The starting design was a 90-residue minibinder that laid one face of its beta sheet across the helices of a MarR family DNA-binding transcriptional regulator from Betaproteobacteria.

Target sequence: MTRSFTQLEQAMERVETLAPGVPRQEVILTRLYYHIMPRLSGYLNDILKEHGVNETVWMALLTLYACPNQTLNPSDISDTLDSSRTNATRISDELVRHGWAARVPCCDDRRKIRLDLTEEGVRFIESVLPVSRAAHRDLWSAFSTEEKTQLETLLRKLLTRLGG

Starting binder sequence: GKEPKFEEKVLALFPSKKKGDDTVRAELFNLYYDEDGKFVEGQRRKLFFKSKKEAQEYVEEIRKEFAGSNSFEILEAQGVQVVTAFRPLN

Structure prediction before any mutation:
Amino acid sequence: MTRSFTQLEQAMERVETLAPGVPRQEVILTRLYYHIMPRLSGYLNDILKEHGVNETVWMALLTLYACPNQTLNPSDISDTLDSSRTNATRISDELVRHGWAARVPCCDDRRKIRLDLTEEGVRFIESVLPVSRAAHRDLWSAFSTEEKTQLETLLRKLLTRLGG
Amino acid sequence: GKEPKFEEKVLALFPSKKKGDDTVRAELFNLYYDEDGKFVEGQRRKLFFKSKKEAQEYVEEIRKEFAGSNSFEILEAQGVQVVTAFRPLN
């Protein structure tokens, strides 16, 4: 447990003395999420940056890899990359700049541009996949299968409660 | 069923992009699986090689260690080499 989280816990005890009624466990669970999230993101991005990619671009690559024929039609680019139109354009530019994807005019309307995964993109994805998968296994290796299963159940319950 | 029965090594090699610098940084994962192929445990280590020659000697040591009926692959993209190797434990 980090010093900053211990200090938060101590502050909650002082607040309880001044104004009783702190929902301690609920507040702890909420604050744990906020403390874990940037550390989790940092761990995954630290590994990916050595491959010249960040998590956002990596997820976009994996999404394109999984698409039928490894292509994205113009109507689906923003939705599939889970971004605003401006951010989807930025991500697409990054993929093209690296040579991982190519913009190709559609046969039925040359003004419409689809996004195709290139051979270089496939090779890159397939070279990084073993490392990304190993990193996820390492990250969660402190937990038993039972612990991970129960945590997944509880996190899905929270996600549902929040509208996810 | 928590006894490891299989070992996987994943090694990623990152040569320096600086001219005249022959060093190679690396990430090594050792991953262990049970008889059903379920993940048991793993570890991650950062390695440093003073030269590309040293890095390739290490890759060859992995190849020798995993010789026989084992899986050994080298994948390359964008100047990064990734070695995967898999074997049953005796």
């Amino acid at each position: 447990m980090t010093r900053s989280f211990t200090q938060l816990e101590q502050a909650m005890e002082r607040v309880e003395t001044l104004a009783p009624g702190v929902p301690r466990q609920e507040v702890i669970l909420t604050r744990l999420y906020y403390h874990i999230m940037p550390r989790l993101s940092g761990y995954l991005n630290d590994i990916l940056k050595e491959h010249g990619v960040n998590e956002t671009v990596w997820m976009a690559l994996l999404t394109l890899y999984a698409c039928p024929n490894q292509t994205l039609n113009p109507s689906d680019i923003s939705d599939t990359l889970d971004s605003s139109r401006t951010n989807a354009t930025r991500i697409s530019d990054e993929l093209v700049r690296h040579g991982w994807a190519a913009r190709v005019p559609c046969c039925d309307d040359r003004r419409k541009i689809r996004l195709d995964l290139t051979e270089e993109g496939v090779r890159f994805i397939e070279s990084v996949l073993p490392v990304s998968r190993a990193a996820h296994r390492d990250l969660w290796s402190a937990f038993s299968t039972e612990e991970k299963t129960q945590l997944e159940t509880l996190l899905r319950k929270l996600l549902t409660r929040l509208g996810g | 069923g928590k006894e490891p029965k299989f070992e996987e090594k994943v090694l990623a090699l990152f040569p320096s992009k600086k001219k005249g610098d022959d060093t190679v940084r690396a990430e090594l994962f050792n991953l262990y699986y049970d008889e059903d192929g379920k993940f048991v445990e793993g570890q991650r280590r950062k390695l440093f090689f003073k030269s590309k020659k040293e890095a390739q000697e290490y890759v060859e040591e992995i190849r020798k260690e995993f010789a026989g009926s084992n899986s050994f692959e080298i994948l390359e993209a964008q100047g990064v080499q990734v070695v995967t190797a898999f074997r049953p434990l005796n």

Every structure and binding effect here was computed rather than measured, so any of them may be mistaken.

In the middle of the interface, the binder's V10, F29, L31, V82 and T84 covered a nonpolar patch formed by the target's P130, V131, A134 and A135. Nearby, binder L75 rested on target S127, and binder A77 and Q78 on target F124. On one flank, binder F14 lay against target E50 and H51, while binder R25 formed a salt bridge with E50. Elsewhere along the rim, binder Y33 hydrogen-bonded to target R137, and binder F39 covered R137 and S141. Binder R44 leaned on target I47 and used its backbone to hydrogen-bond to target D138. Each variant was compared with the parent, meaning the best design up to that point.

F29Y/F39E was predicted to bind far more weakly than the parent and was dropped. It had no reliable bound structure, so only the old contacts offered clues. Binder F29 had sat over target A134, A135 and D138, where tyrosine's hydroxyl might have been buried without a partner. Glutamate at 39 also removed the ring covering target R137 and S141, so either mutation could have been responsible.

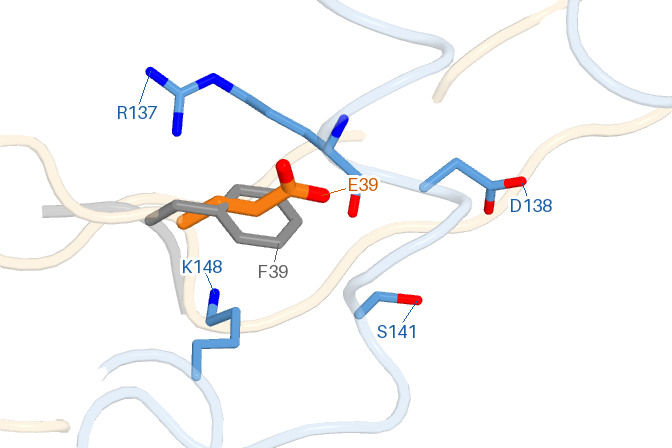
F39E overlaid on the parent's pose near target R137, D138 and S141, with the old side chain in gray, the new one in orange and target residues in blue. In every panel, a dashed line is a polar contact in that particular model; the text follows the consensus of the predictions, so the two can differ.

With F14K/F29I, predicted binding was much weaker, and the parent stayed. The variant could not be placed on the target with any certainty. It had given up the flat ring against target E50 and H51 and the one over A134 and A135, surfaces that a flexible lysine and a smaller, branched isoleucine may have been unable to replace.

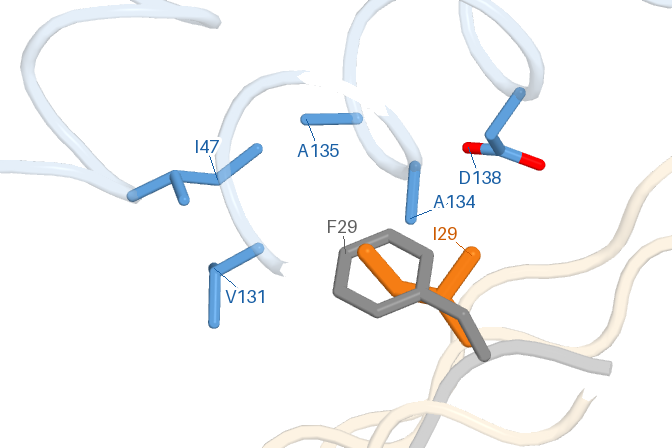
F29I beside target I47, V131, A134, A135 and D138.

The F14E/R25K variant was also expected to bind far more weakly, and it yielded no trustworthy complex. Both binder positions had contacted target E50. Lysine preserved the positive charge of R25, but glutamate at 14 would have put one acid beside another, making repulsion a plausible cause.

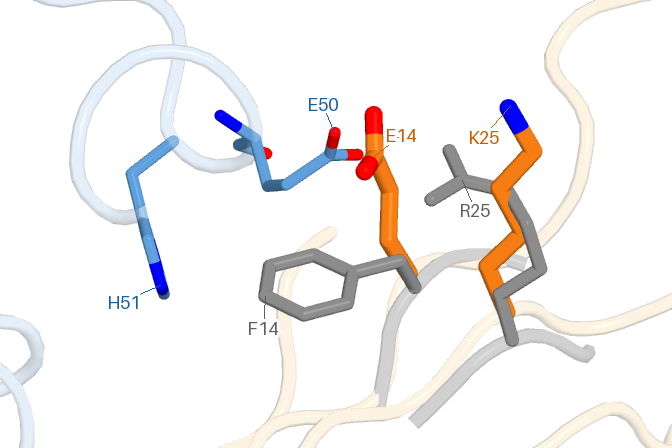
F14E and R25K with target E50 and H51.

F39D/G42N left predicted binding about the same and was not kept. Aspartate at 39 still touched target R137 but no longer reached S141. At 42, where glycine had only grazed target D138 and S141, asparagine lay against S141 and hydrogen-bonded to the backbone of R137. Meanwhile, binder Y33 lost its hydrogen bond to R137. Gains and losses may have cancelled, and in this pairing the ring at 39 proved dispensable.

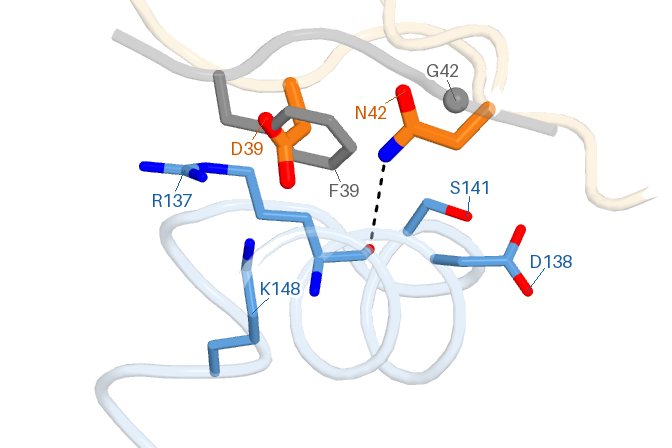
F39D and G42N near target R137, D138 and S141.

Introducing A77L/T84E gave a binder predicted to bind much more weakly, with no dependable placement on the target. Binder A77 had fitted against target F124, perhaps too closely to leave room for leucine. Binder T84 had touched target P130, whose nonpolar ring offered little to compensate a glutamate for shedding water. Crowding, a buried charge or both could explain the loss.

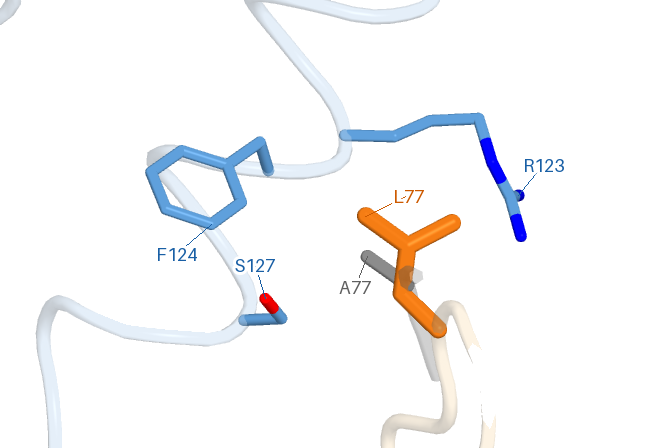
A77L next to target R123, F124 and S127.

For L31M/G42Y, the prediction was far weaker binding, and the bound arrangement was unresolved. Binder L31 had nestled against target A134 and R137, and methionine kept its greasy character while changing its shape. Glycine to tyrosine was the more drastic swap, and the large ring may not have fitted beside target D138 and S141.

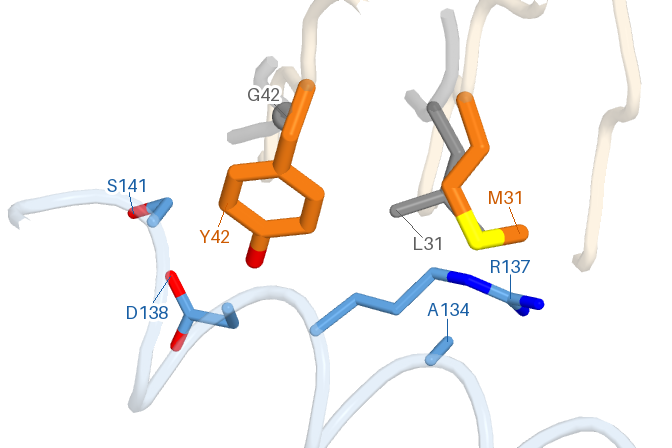
L31M and G42Y alongside target A134, R137, D138 and S141.

Q78N/V82M was modelled as binding much more weakly, leaving the starting design as the parent. Its new contacts could not be read reliably. Binder Q78 had reached target F124 from a loop, and V82 had met target V131 in the central patch. Asparagine may have fallen short, or the longer methionine may have disturbed a snug fit between valines.

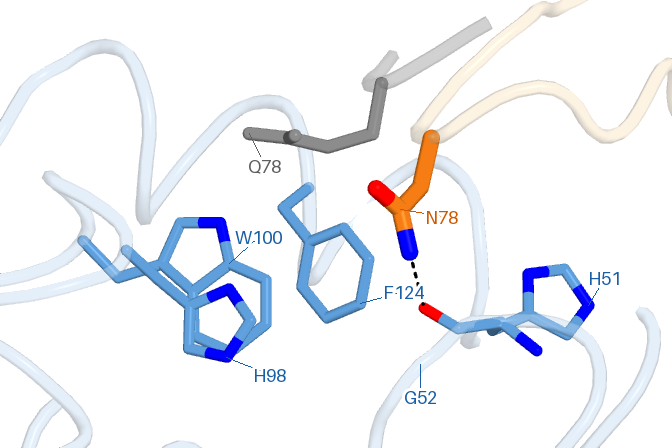
Q78N with target H51, H98, W100 and F124.

K38N/Q43D was predicted to bind more tightly and became the new parent. The contacts did not explain why. Binder position 38 made no lasting contact before or after, and position 43 only brushed target D138 in both designs. The pair made the binder more negative, so an effect on longer-range electrostatics or local shape was possible.

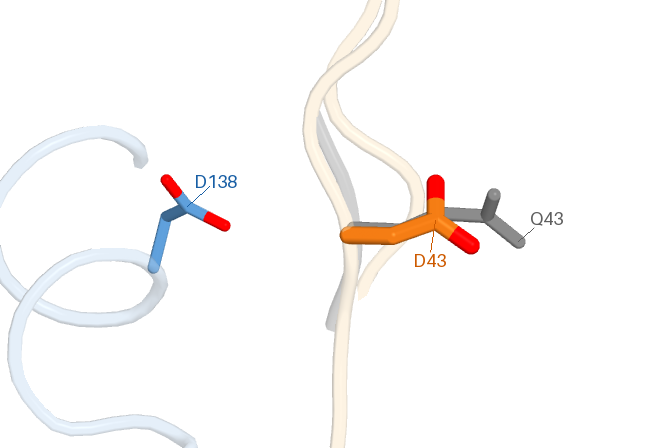
Q43D beside target D138.

On that parent, F29K/F39Y was predicted to bind far more weakly and was discarded. No convincing complex emerged. Tyrosine at 39 retained a ring for target R137 and S141, whereas lysine at 29 would have brought a charge onto the small nonpolar side chains of target A134 and A135. That made F29K the likelier culprit, even with the acidic target D138 close by.

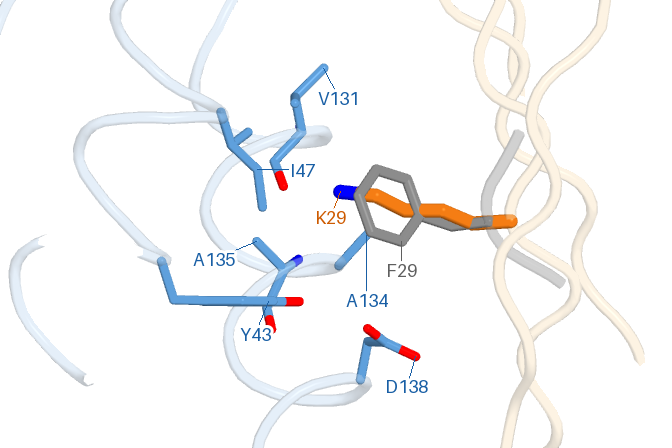
F29K overlaid on the parent's pose, with target I47, V131, A134, A135 and D138.

Predicted binding became much weaker with F39K/D43E, and the binder's position was uncertain. Lysine replaced a ring that had lain against target R137, potentially setting like charges side by side. The mutation at 43 merely lengthened an acid in glancing contact with target D138, so it seemed less likely to matter.

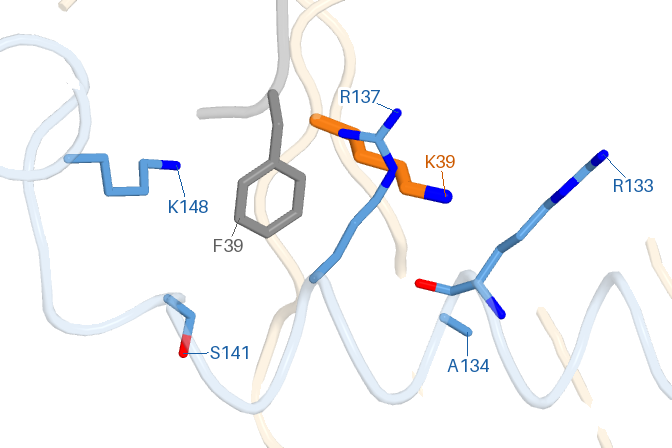
F39K overlaid on the parent's pose, near target R133, R137, S141 and K148.

The E27T/G42S variant was expected to bind more tightly, and both mutations were carried forward. Serine at 42 donated a hydrogen bond to target D138, which glycine had hardly reached. Threonine at 27 gave up a faint contact with target I47, and binder R44 also came away from I47. A small hydroxyl pairing with the target's carboxylate was the most visible explanation, although G42S was never tested alone.

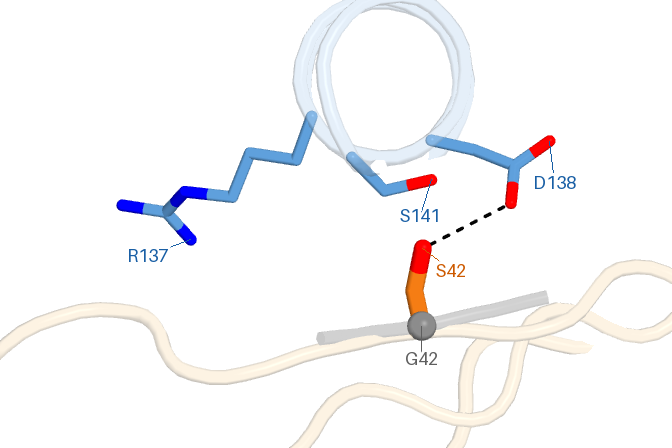
G42S with target R137, D138 and S141.

E8P/S42Y was computed to bind far more weakly than this new parent, and it produced no credible bound model. Tyrosine removed the serine that bonded to target D138 and again put bulk at 42. Binder E8 had no persistent target contact, but it sat in the first strand, where proline's constrained backbone and missing amide hydrogen could have disrupted the sheet.

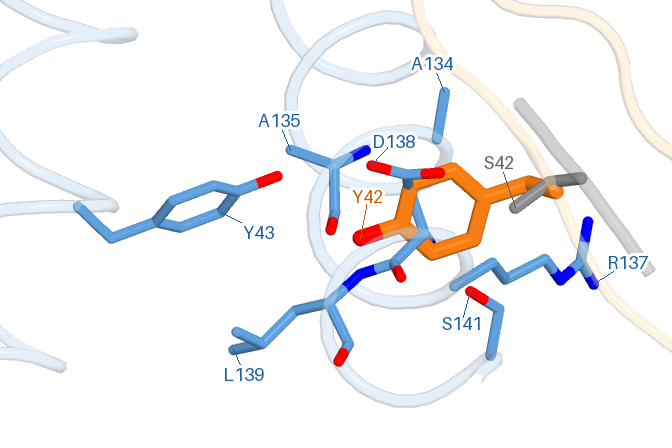
S42Y overlaid on the parent's pose, among target A134, R137, D138 and S141.

With F14M/L75S, the binder was predicted to bind more weakly, so the parent stood. Methionine at 14 kept contact with target E50 but lost H51, which binder V80 now touched. Serine at 75 stayed against target S127 and added a hydrogen bond to it. That bond apparently did not repay the loss of the aromatic ring, the leucine's nonpolar surface or both.

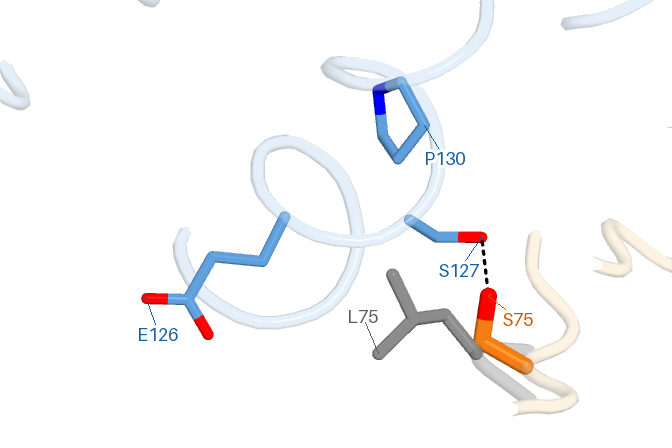
L75S near target E126, S127 and P130.

F14T/V82Q led to much weaker predicted binding and no well-defined complex. Threonine was probably too short to span target E50 and H51 as binder F14 had. Glutamine at 82 would also have presented a polar amide to target V131, in place of a well-matched hydrophobic contact.

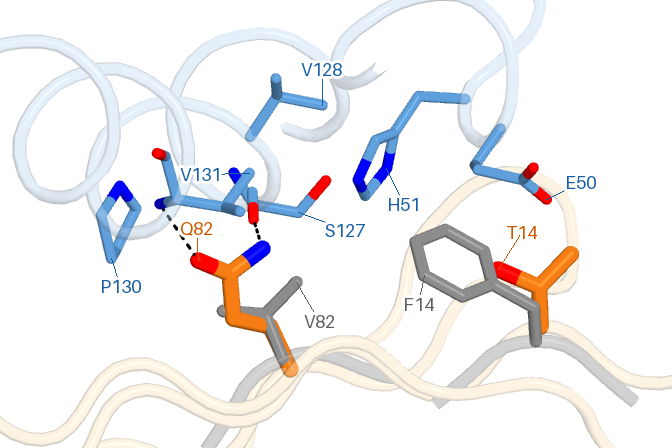
V82Q and F14T with target E50, H51, P130 and V131.

The pair R44H/L75V was predicted to bind more weakly and was set aside. In the parent, binder R44 only skimmed target Y43 and D138, whereas histidine pressed against D138 and hydrogen-bonded to it. Valine at 75 still touched target S127. The contacts therefore gave no clear reason for the decline, though this variant and F14M/L75S both shortened L75.

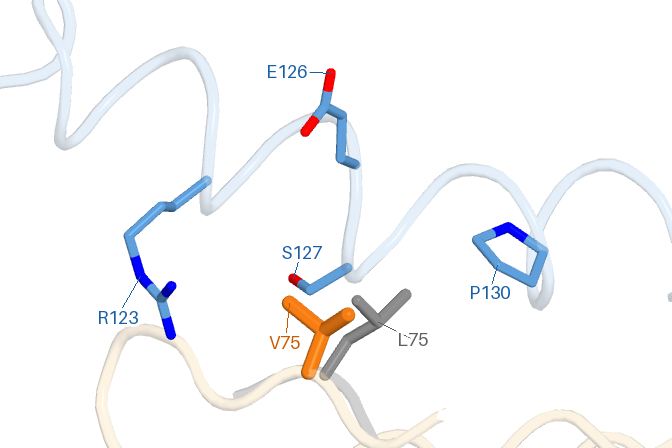
L75V beside target R123, E126, S127 and P130.

For F39V/S71K, the prediction was tighter binding, and this variant took over as the parent. Valine kept the contacts that binder F39 had made with target R137 and S141, while loop position 71 still had no regular contact with the target. Around the valine, binder N38 gained a hydrogen bond to target T145, and binder S42 settled against target D138 and bonded to S141. Farther away, binder Q78 left target F124. A smaller side chain at 39 may have let its loop sit closer, though a contribution from S71K could not be excluded.

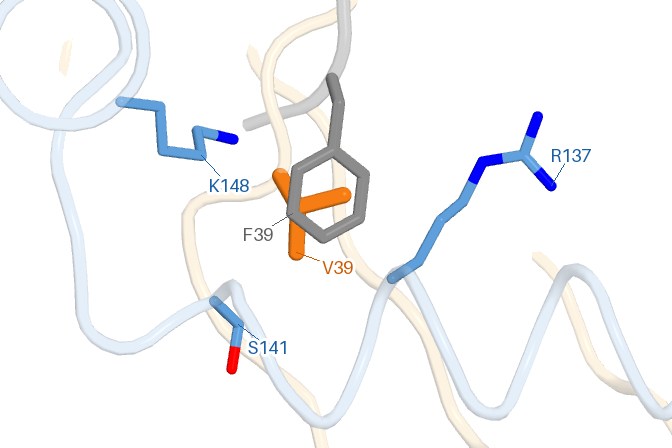
F39V next to target R137, S141 and K148.

D43E/R63K made no appreciable difference to predicted binding and was not adopted. Either acid at binder position 43 only grazed target D138, and position 63, on the binder's helix, made no sustained contact as arginine or lysine. This tolerance, although seen on a later parent, pointed to F39K as the main problem in F39K/D43E.

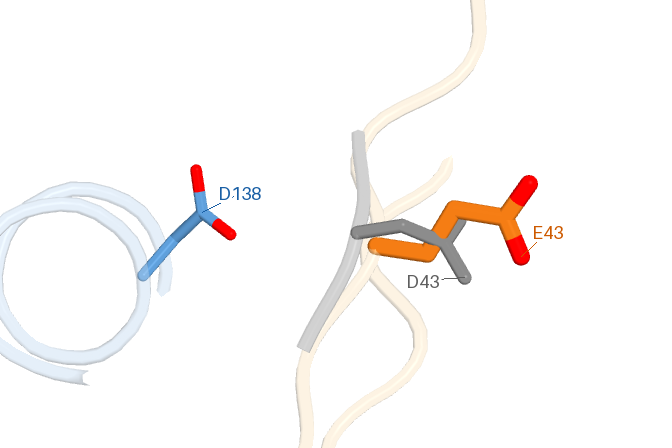
D43E with target D138.

A12G/F14K was predicted to bind far more weakly than the parent. Glycine at 12 kept alanine's light touch on target H51 and V131, while lysine at 14 contacted target E50 without forming a salt bridge and lost H51. Other contacts appeared: binder L75 met target P130, binder V80 met H51, and binder Q78 hydrogen-bonded to target W100. They did not compensate, perhaps because the ring at 14 mattered more or because glycine loosened the first strand.

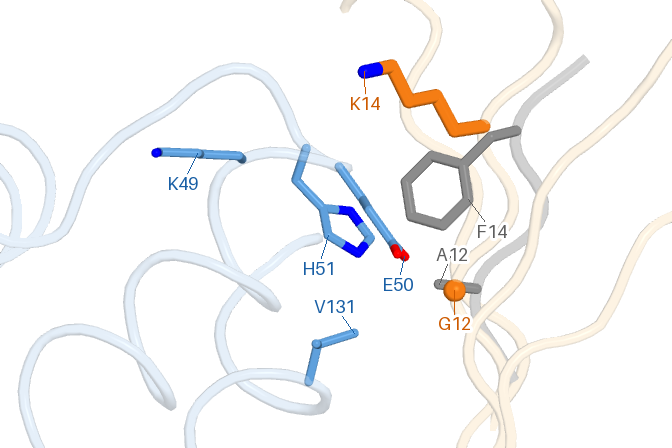
F14K and A12G near target K49, E50, H51 and V131.

The best design overall thus combined K38N/Q43D, E27T/G42S and F39V/S71K. It was predicted to bind far more tightly than the starting design, with a confidently modelled interface.

Final binder sequence: GKEPKFEEKVLALFPSKKKGDDTVRATLFNLYYDEDGNVVESDRRKLFFKSKKEAQEYVEEIRKEFAGSNKFEILEAQGVQVVTAFRPLN

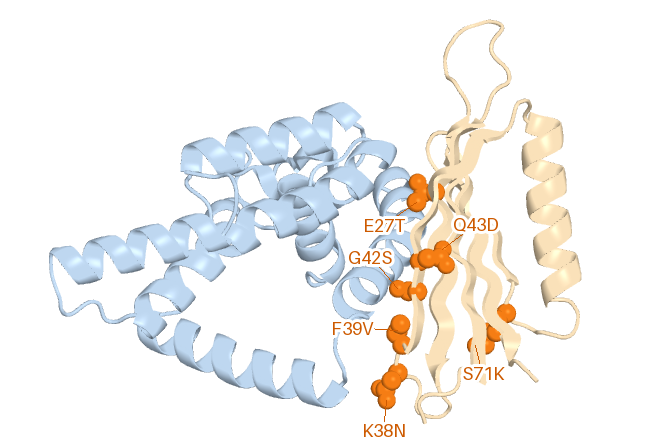
The whole final complex, with the target in pale blue, the binder in pale orange and the side chains that differ from the start as orange spheres.

In the final model, the original central contacts remained, while binder N38, V39 and S42 engaged the target's R137, D138, S141 and T145. Some peripheral contacts varied between models. Here binder R44 rested on target I47 again, binder Y33 touched target R137 without a hydrogen bond, and binder Q78 lay against target W100 and bonded to E120.

Because mutations always came in pairs, the lessons for single positions are inferences. The predictions favored an intact binder sheet carrying V10, F29, L31, V82 and T84 over the target's nonpolar P130, V131, A134 and A135. They also favored phenylalanine at binder position 14 against target E50 and H51, with R25 paired to E50, leucine at 75 on target S127, and a small alanine at 77 against target F124. Every variant that replaced F14, F29, L75 or V82 was predicted to bind more weakly.

The room for improvement appeared to lie at binder positions 38 to 43, facing the target's polar stretch from R137 to T145. There the predictions favored a compact nonpolar valine at 39, flanked by small hydrogen-bonding side chains, asparagine at 38 and serine at 42. They argued against added charge or polarity over the central patch, a positive charge at 39 beside target R137, a bulky ring at 42, and new prolines or glycines in the binder's first strand.